# Fitting a nanobody to a fungal MADS-box protein

The target, a MADS-box domain-containing protein from Pleosporales, poses a problem of mixed chemistry. Its site spans helices, strands and loops, with hydrophobic side chains, charges and exposed backbone close together. A binder must cover the hydrophobic parts without leaving polar groups unpartnered. Every structure and outcome here is computed, and none rests on a binding measurement.

Target sequence: MTPTSRQALPHTRSRRAANNNFQKLTKTLHQKLTKLCLEYDTQVYFLAYRNGRFSGFVSANEAGQPWLPPGQETLVGLTHY

Starting nanobody: QVQLQESGGGTVQPGGSLKLSCSAAPEYFDDFYSMGWFRQAPGQEREFVAGITSVGDRTYYADSVKGRFTISRDNAMNAVYLQMNSVKAEDTAVYYCAATDNYFGTPPKEFYDYWGQGTQVTVSS

Numbering runs sequentially along each chain, without an antibody scheme. Mutations are always in the nanobody, whose binding loops are CDR1, CDR2 and CDR3. Each candidate is built from and compared with the current lead, the best design so far.

## 1. What does D31S/F32E/P107D do?

D31 and F32 in CDR1 have no steady target contact, and P107 in CDR3 only grazes target V58 and P66. Predicted affinity falls sharply, and no reliable pose emerges. Losing proline's rigidity or an aromatic ring may disturb the loops, but the sparse contacts cannot explain the result.

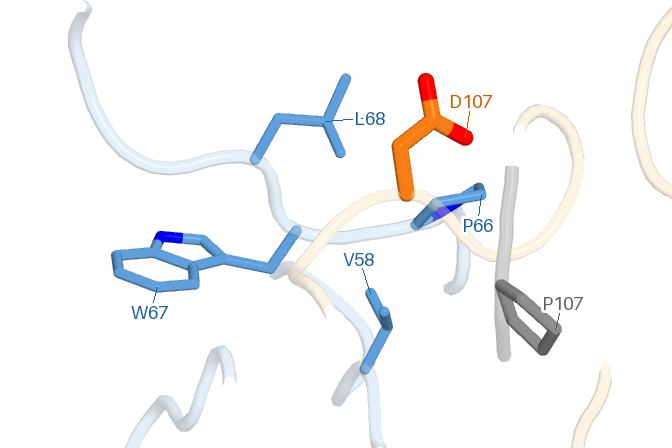
P107D laid onto the earlier pose near target V58, P66 and L68, with the old side chain gray, the new one orange and target residues blue. Here and below, any dashes link polar atoms that lie close in one sampled model; the text follows the consensus of the predictions, so the two can differ.

## 2. How does Y33F/N102D/Y103D fare?

Y33 in CDR1 rests on target T26. In CDR3, N102 contacts target R53 and S55 and hydrogen-bonds to the backbone of F54 and G56, while Y103 covers target L47 and F54 through G56. The result is a steep fall in predicted affinity, with no dependable complex. Adjacent carboxylates may be costly to bury against this strand, though no mutation is isolated.

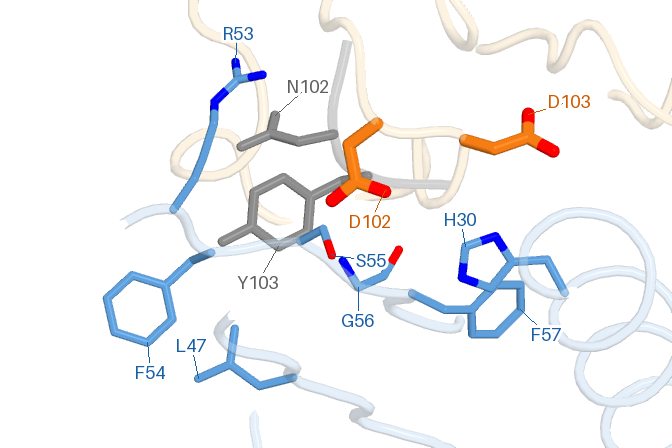
N102D/Y103D laid onto the earlier pose beside target L47 and R53 through F57.

## 3. What happens with F104M?

F104 in CDR3 lies against target T26, H30 and F57, pairing its backbone with target G56 and V58. Predicted affinity holds about level, so the starting design stays the current lead. Methionine keeps everything but the T26 contact; elsewhere, binder Y33 gains target H30 and binder Y103 loses target F54. A flexible hydrophobic chain apparently substitutes for the ring.

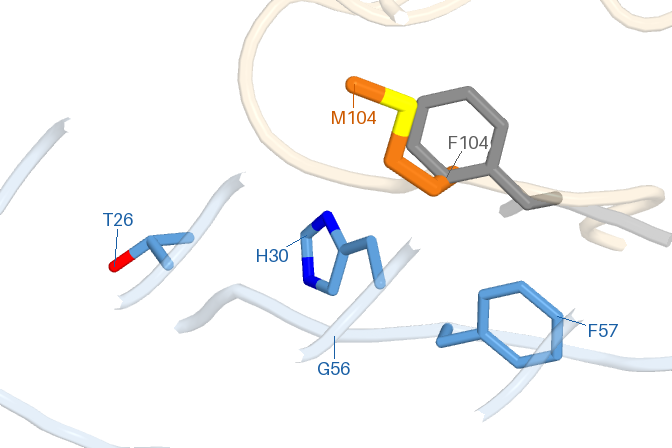
F104M among target T26, H30, G56 and F57.

## 4. What follows from Y60H/P108Y/F111K?

Y60 in CDR2 brushes target T34 and F57. In CDR3, P108 sits on target V58, P66 and L68, and F111 on target Y45 and V58. Predicted affinity falls a long way, and the binder cannot be placed with confidence. A bulky tyrosine and a charged lysine may both suit this largely hydrophobic patch poorly.

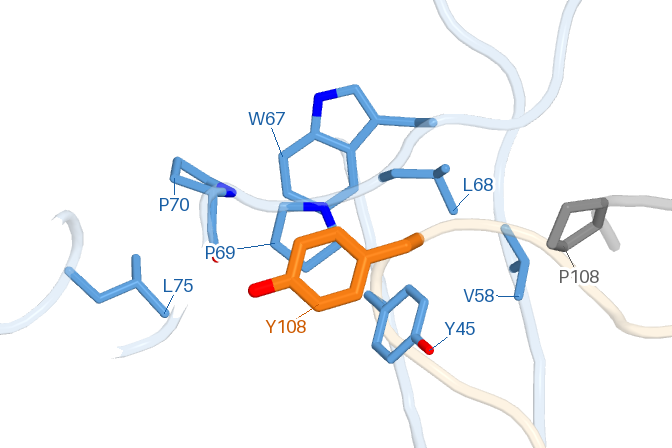
P108Y laid onto the earlier pose near target Y45, V58, W67 and L68.

## 5. Where does D101K/N102D/P108L lead?

D101 in CDR3 forms a salt bridge with target R53, N102 follows the target strand, and P108 meets target V58, P66 and L68. A large fall in predicted affinity follows, with no trustworthy pose. Lysine would face a like charge in the arginine, one plausible cause among these mutations.

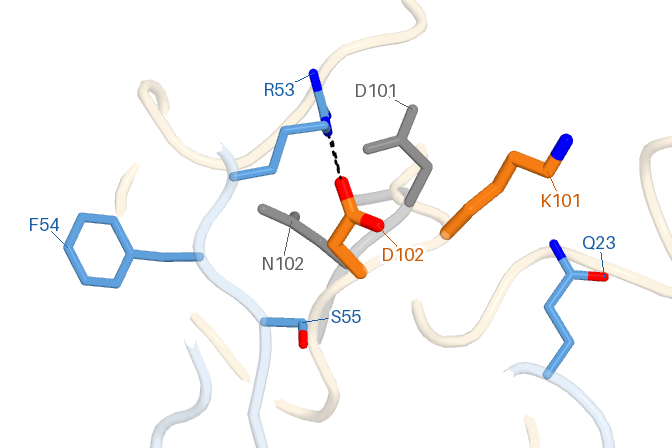
D101K/N102D with target Q23, R53, F54 and S55.

## 6. What is the effect of V55A/N102D/T106A?

V55 in CDR2 touches target helix residues K27 and Q31, and N102 bonds to the strand backbone. T106 in CDR3 pairs with target V58 and contacts A60 and P66. Predicted affinity falls heavily, leaving the pose uncertain. The alanines offer less packing surface, and aspartate lacks asparagine's side-chain hydrogen-bond donor; either could matter.

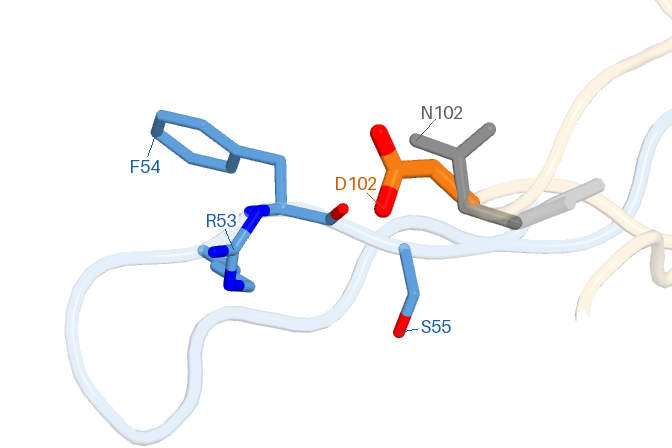
N102D beside target R53, F54 and S55.

## 7. How does R58M/N102G/P108S compare?

R58 in CDR2 leans on target T34, N102 on target R53 and S55, and P108 on target V58, P66 and L68. This candidate falls far below the current lead in predicted affinity and has no convincing pose. Glycine and serine may loosen CDR3 while giving up packing, although R58M could also contribute.

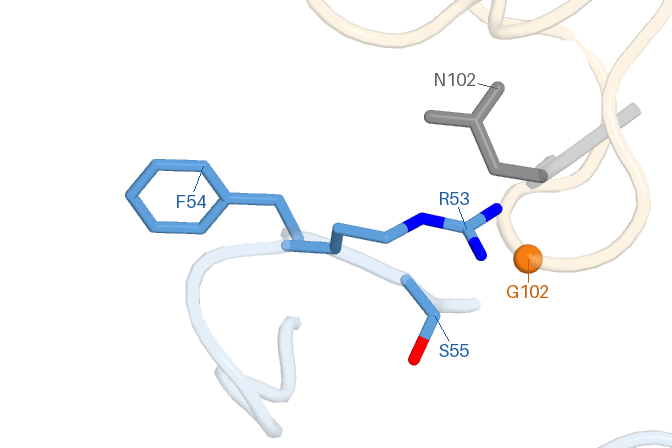
N102G beside target R53, F54 and S55.

## 8. What comes of D101N/N102Y/F104M?

These CDR3 mutations replace the salt-bridge partner of target R53, the asparagine bonded to target F54 and G56, and the ring on target T26, H30 and F57. Predicted affinity falls markedly, without a settled pose. Since F104M alone is neutral, suspicion rests on the lost charge at 101, the added bulk at 102, or both.

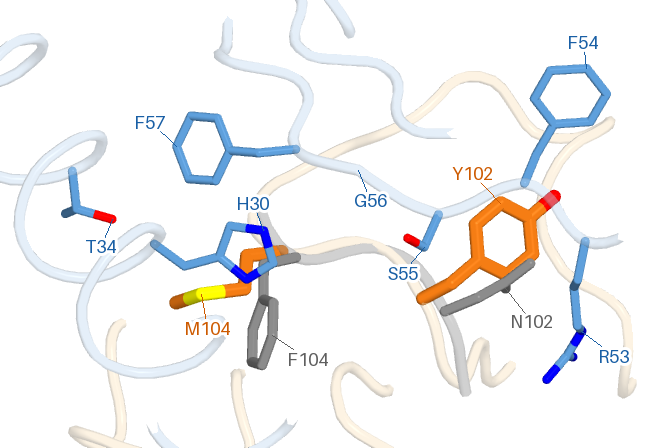
N102Y/F104M laid onto the earlier pose near target H30, T34 and R53 through F57.

## 9. What does Y103F do?

Y103 lies across target L47, F54, S55 and G56, and the mutation removes only its hydroxyl. Predicted affinity rises, and this candidate becomes the current lead. Phenylalanine keeps these contacts except F54. Binder T106 gains hydrogen bonds to the target backbone at V58, S59 and A60, while losing P66. A plain ring may be easier to bury beside the leucine, letting the loop settle differently.

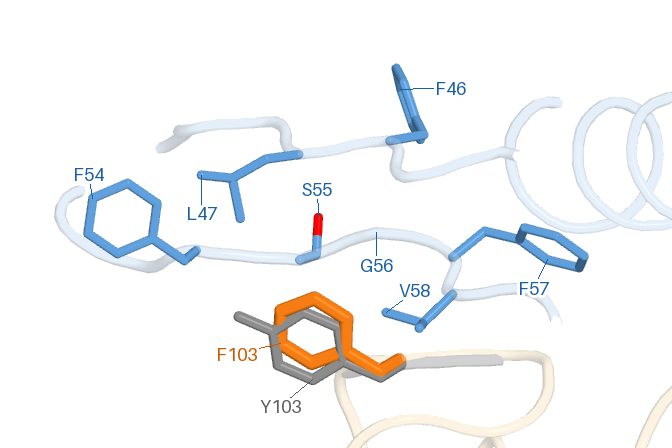
Y103F with target L47 and F54 through V58.

## 10. How does Y28F/S34T/F104M fare?

Y28 and S34 in CDR1 make no lasting target contact, while F104 touches target T26, H30 and F57. Predicted affinity is essentially unchanged, and the mutations are not kept. The new CDR1 residues also lack steady contacts, and methionine again retains target H30, F57 and the backbone pairing. Framework F48 of the binder gains packing against target Q65, to no evident benefit.

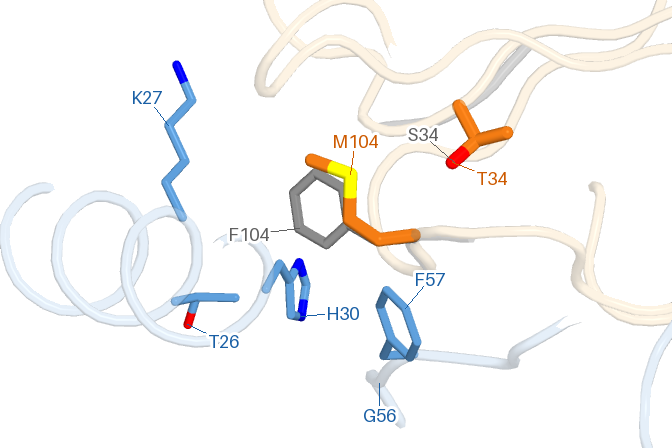
S34T/F104M with target T26, K27, H30 and F57.

## 11. What happens with N102I/F104T/G105P?

N102 and F104 pair with the target backbone at G56 and V58, and neighboring G105 lightly touches target H30, F57 and V58. Predicted affinity falls drastically, and no credible pose remains. Proline restricts the backbone, isoleucine has no amide, and threonine covers less surface, so any of them could upset the pairing.

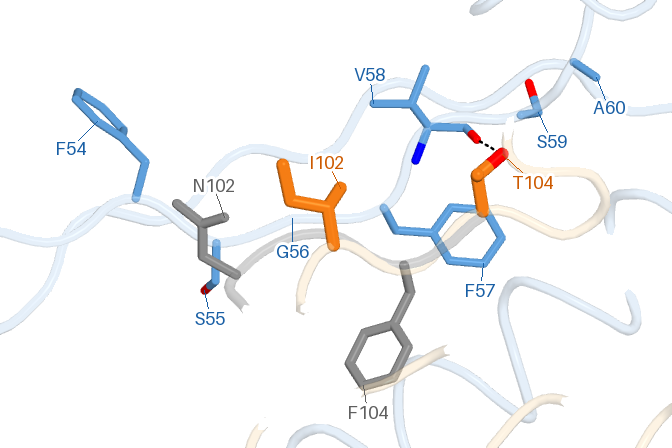
N102I/F104T along target F54 through A60.

## 12. What follows from S34T/Y60T/F104M?

Binder S34 has no steady contact, Y60 now hydrogen-bonds to target T34, and F104 meets target T26, H30 and F57. Here predicted affinity rises, and all three mutations pass into the current lead.

T60 packs against target G64, while M104 keeps target H30, F57 and its backbone bonds. Binder Y33 gains target H30, and binder T106 regains target P66 but gives up its added bonds to V58 and S59. The binder's F48 loses its backbone bond to target Q65. Comparison with candidate 10 points to the smaller residue at 60, perhaps a better fit beside the target loop, but Y60T is never tested alone.

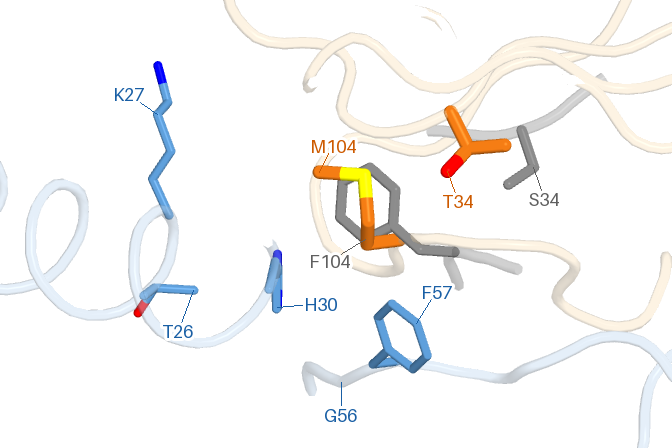
S34T/F104M with target T26, K27, H30 and F57.

## 13. What is the effect of D101I?

D101 holds the salt bridge to target R53. With isoleucine there, predicted affinity falls. The new side chain hardly reaches the arginine, and binder N102 loses both its R53 contact and its bond to the target F54 backbone. The charge pair probably helps position its neighbor too.

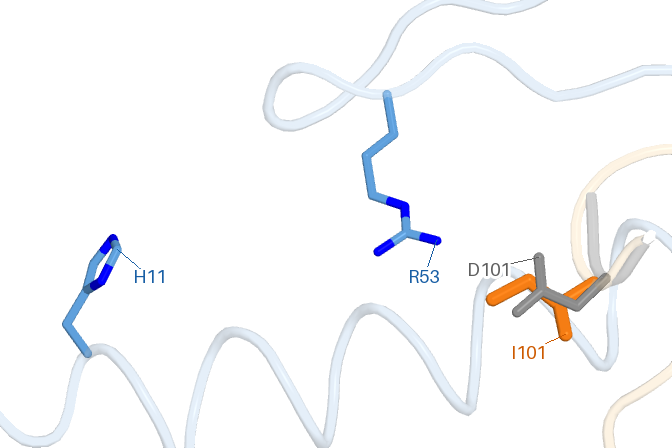
D101I near target H11 and R53.

## 14. How does Y28E compare?

In the current lead, Y28 of CDR1 rests against target H11. The mutation leaves predicted affinity about where it was and is not carried forward. Glutamate finds no steady partner, which suggests that this contact contributes little.

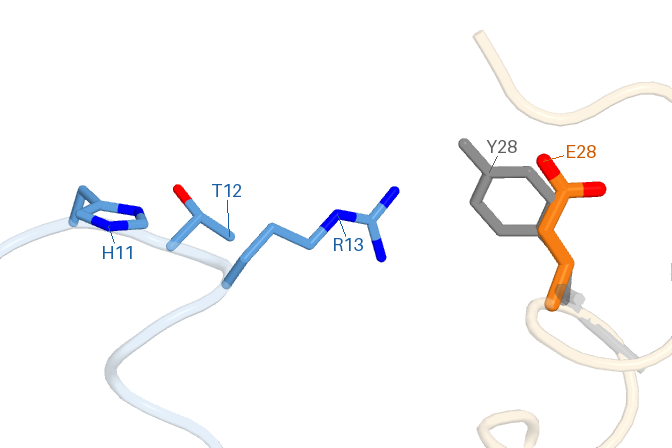
Y28E near target H11, T12 and R13.

## 15. What comes of Y33R/T106V/F111W?

Y33 contacts target H30, T106 pairs with target V58 and touches A60 and P66, and F111 skims target Y45 and V58. Predicted affinity falls. R33 nevertheless hydrogen-bonds to target Q23, T26 and H30 and packs against K27, and V106 preserves threonine's contacts. W111 reaches target L47, while binder P108 loses target V58 and L68. That lost packing may outweigh the new bonds, but the mutations cannot be judged separately.

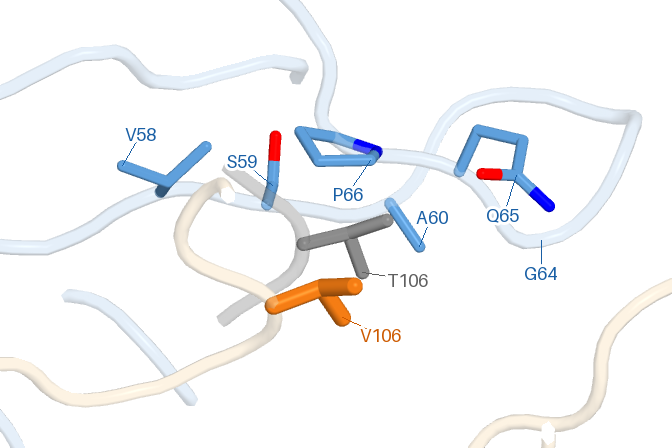
T106V near target V58, S59, A60 and P66.

## 16. What does N102E do?

N102 contacts target R53 and S55 and bonds to the backbone of F54 and G56. Predicted affinity falls steeply. Glutamate keeps target S55 and G56 and forms a salt bridge with R53, but the F54 bond disappears and the pose shifts. Binder D101 loses its own bridge, binder V55 leaves target K27, and binder P108 leaves target L68. Like every other replacement tried here, glutamate lacks asparagine's amide, which probably helps align the loop.

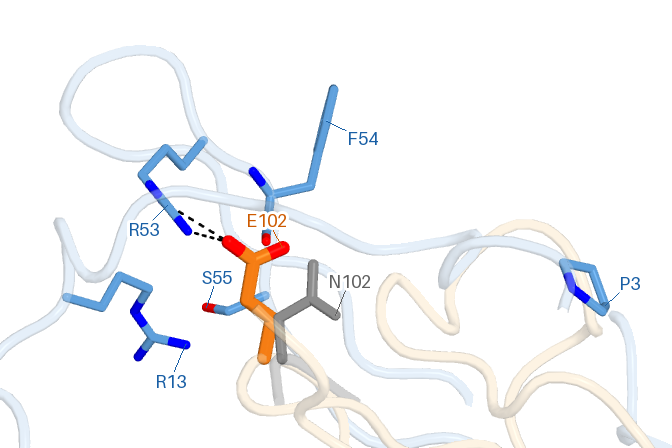
N102E beside target R13, R53, F54 and S55.

## What this target wants

The best design is candidate 12, carrying S34T/Y60T/Y103F/F104M. Its predicted affinity is far above that of the start, and its interface is modelled with moderate confidence.

Final nanobody: QVQLQESGGGTVQPGGSLKLSCSAAPEYFDDFYTMGWFRQAPGQEREFVAGITSVGDRTTYADSVKGRFTISRDNAMNAVYLQMNSVKAEDTAVYYCAATDNFMGTPPKEFYDYWGQGTQVTVSS

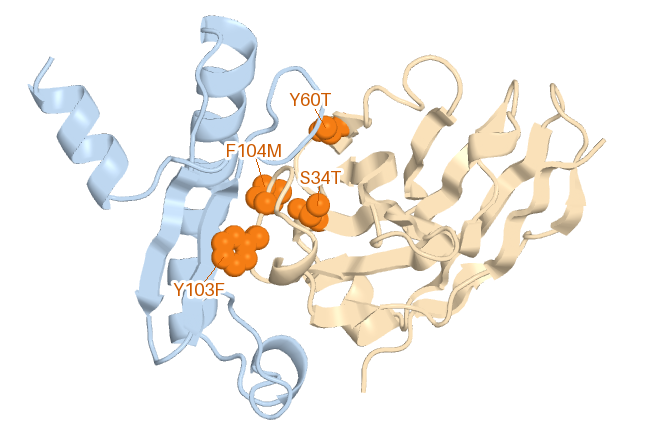
The final complex, with the target pale blue, the binder pale orange and side chains that differ from the start as orange spheres.

The predictions favor a CDR3 that runs along the target strand, pairing binder positions 102, 104 and 106 with the backbone of target G56 and V58. They favor aspartate at 101 facing target R53, asparagine at 102, and phenylalanine at 103 over target L47. Either methionine or phenylalanine serves at 104, against target H30 and F57.

Evidence is less direct for keeping P108 on target V58, P66 and L68, and for a small threonine at 60 beside target G64. Binder Y33, V55 and R58 cover the target helix, though none is tested alone, while position 28 tolerates change.

The predictions argue against removing the charge at 101, replacing the amide at 102, or adding polar contacts at the expense of existing packing and backbone bonds.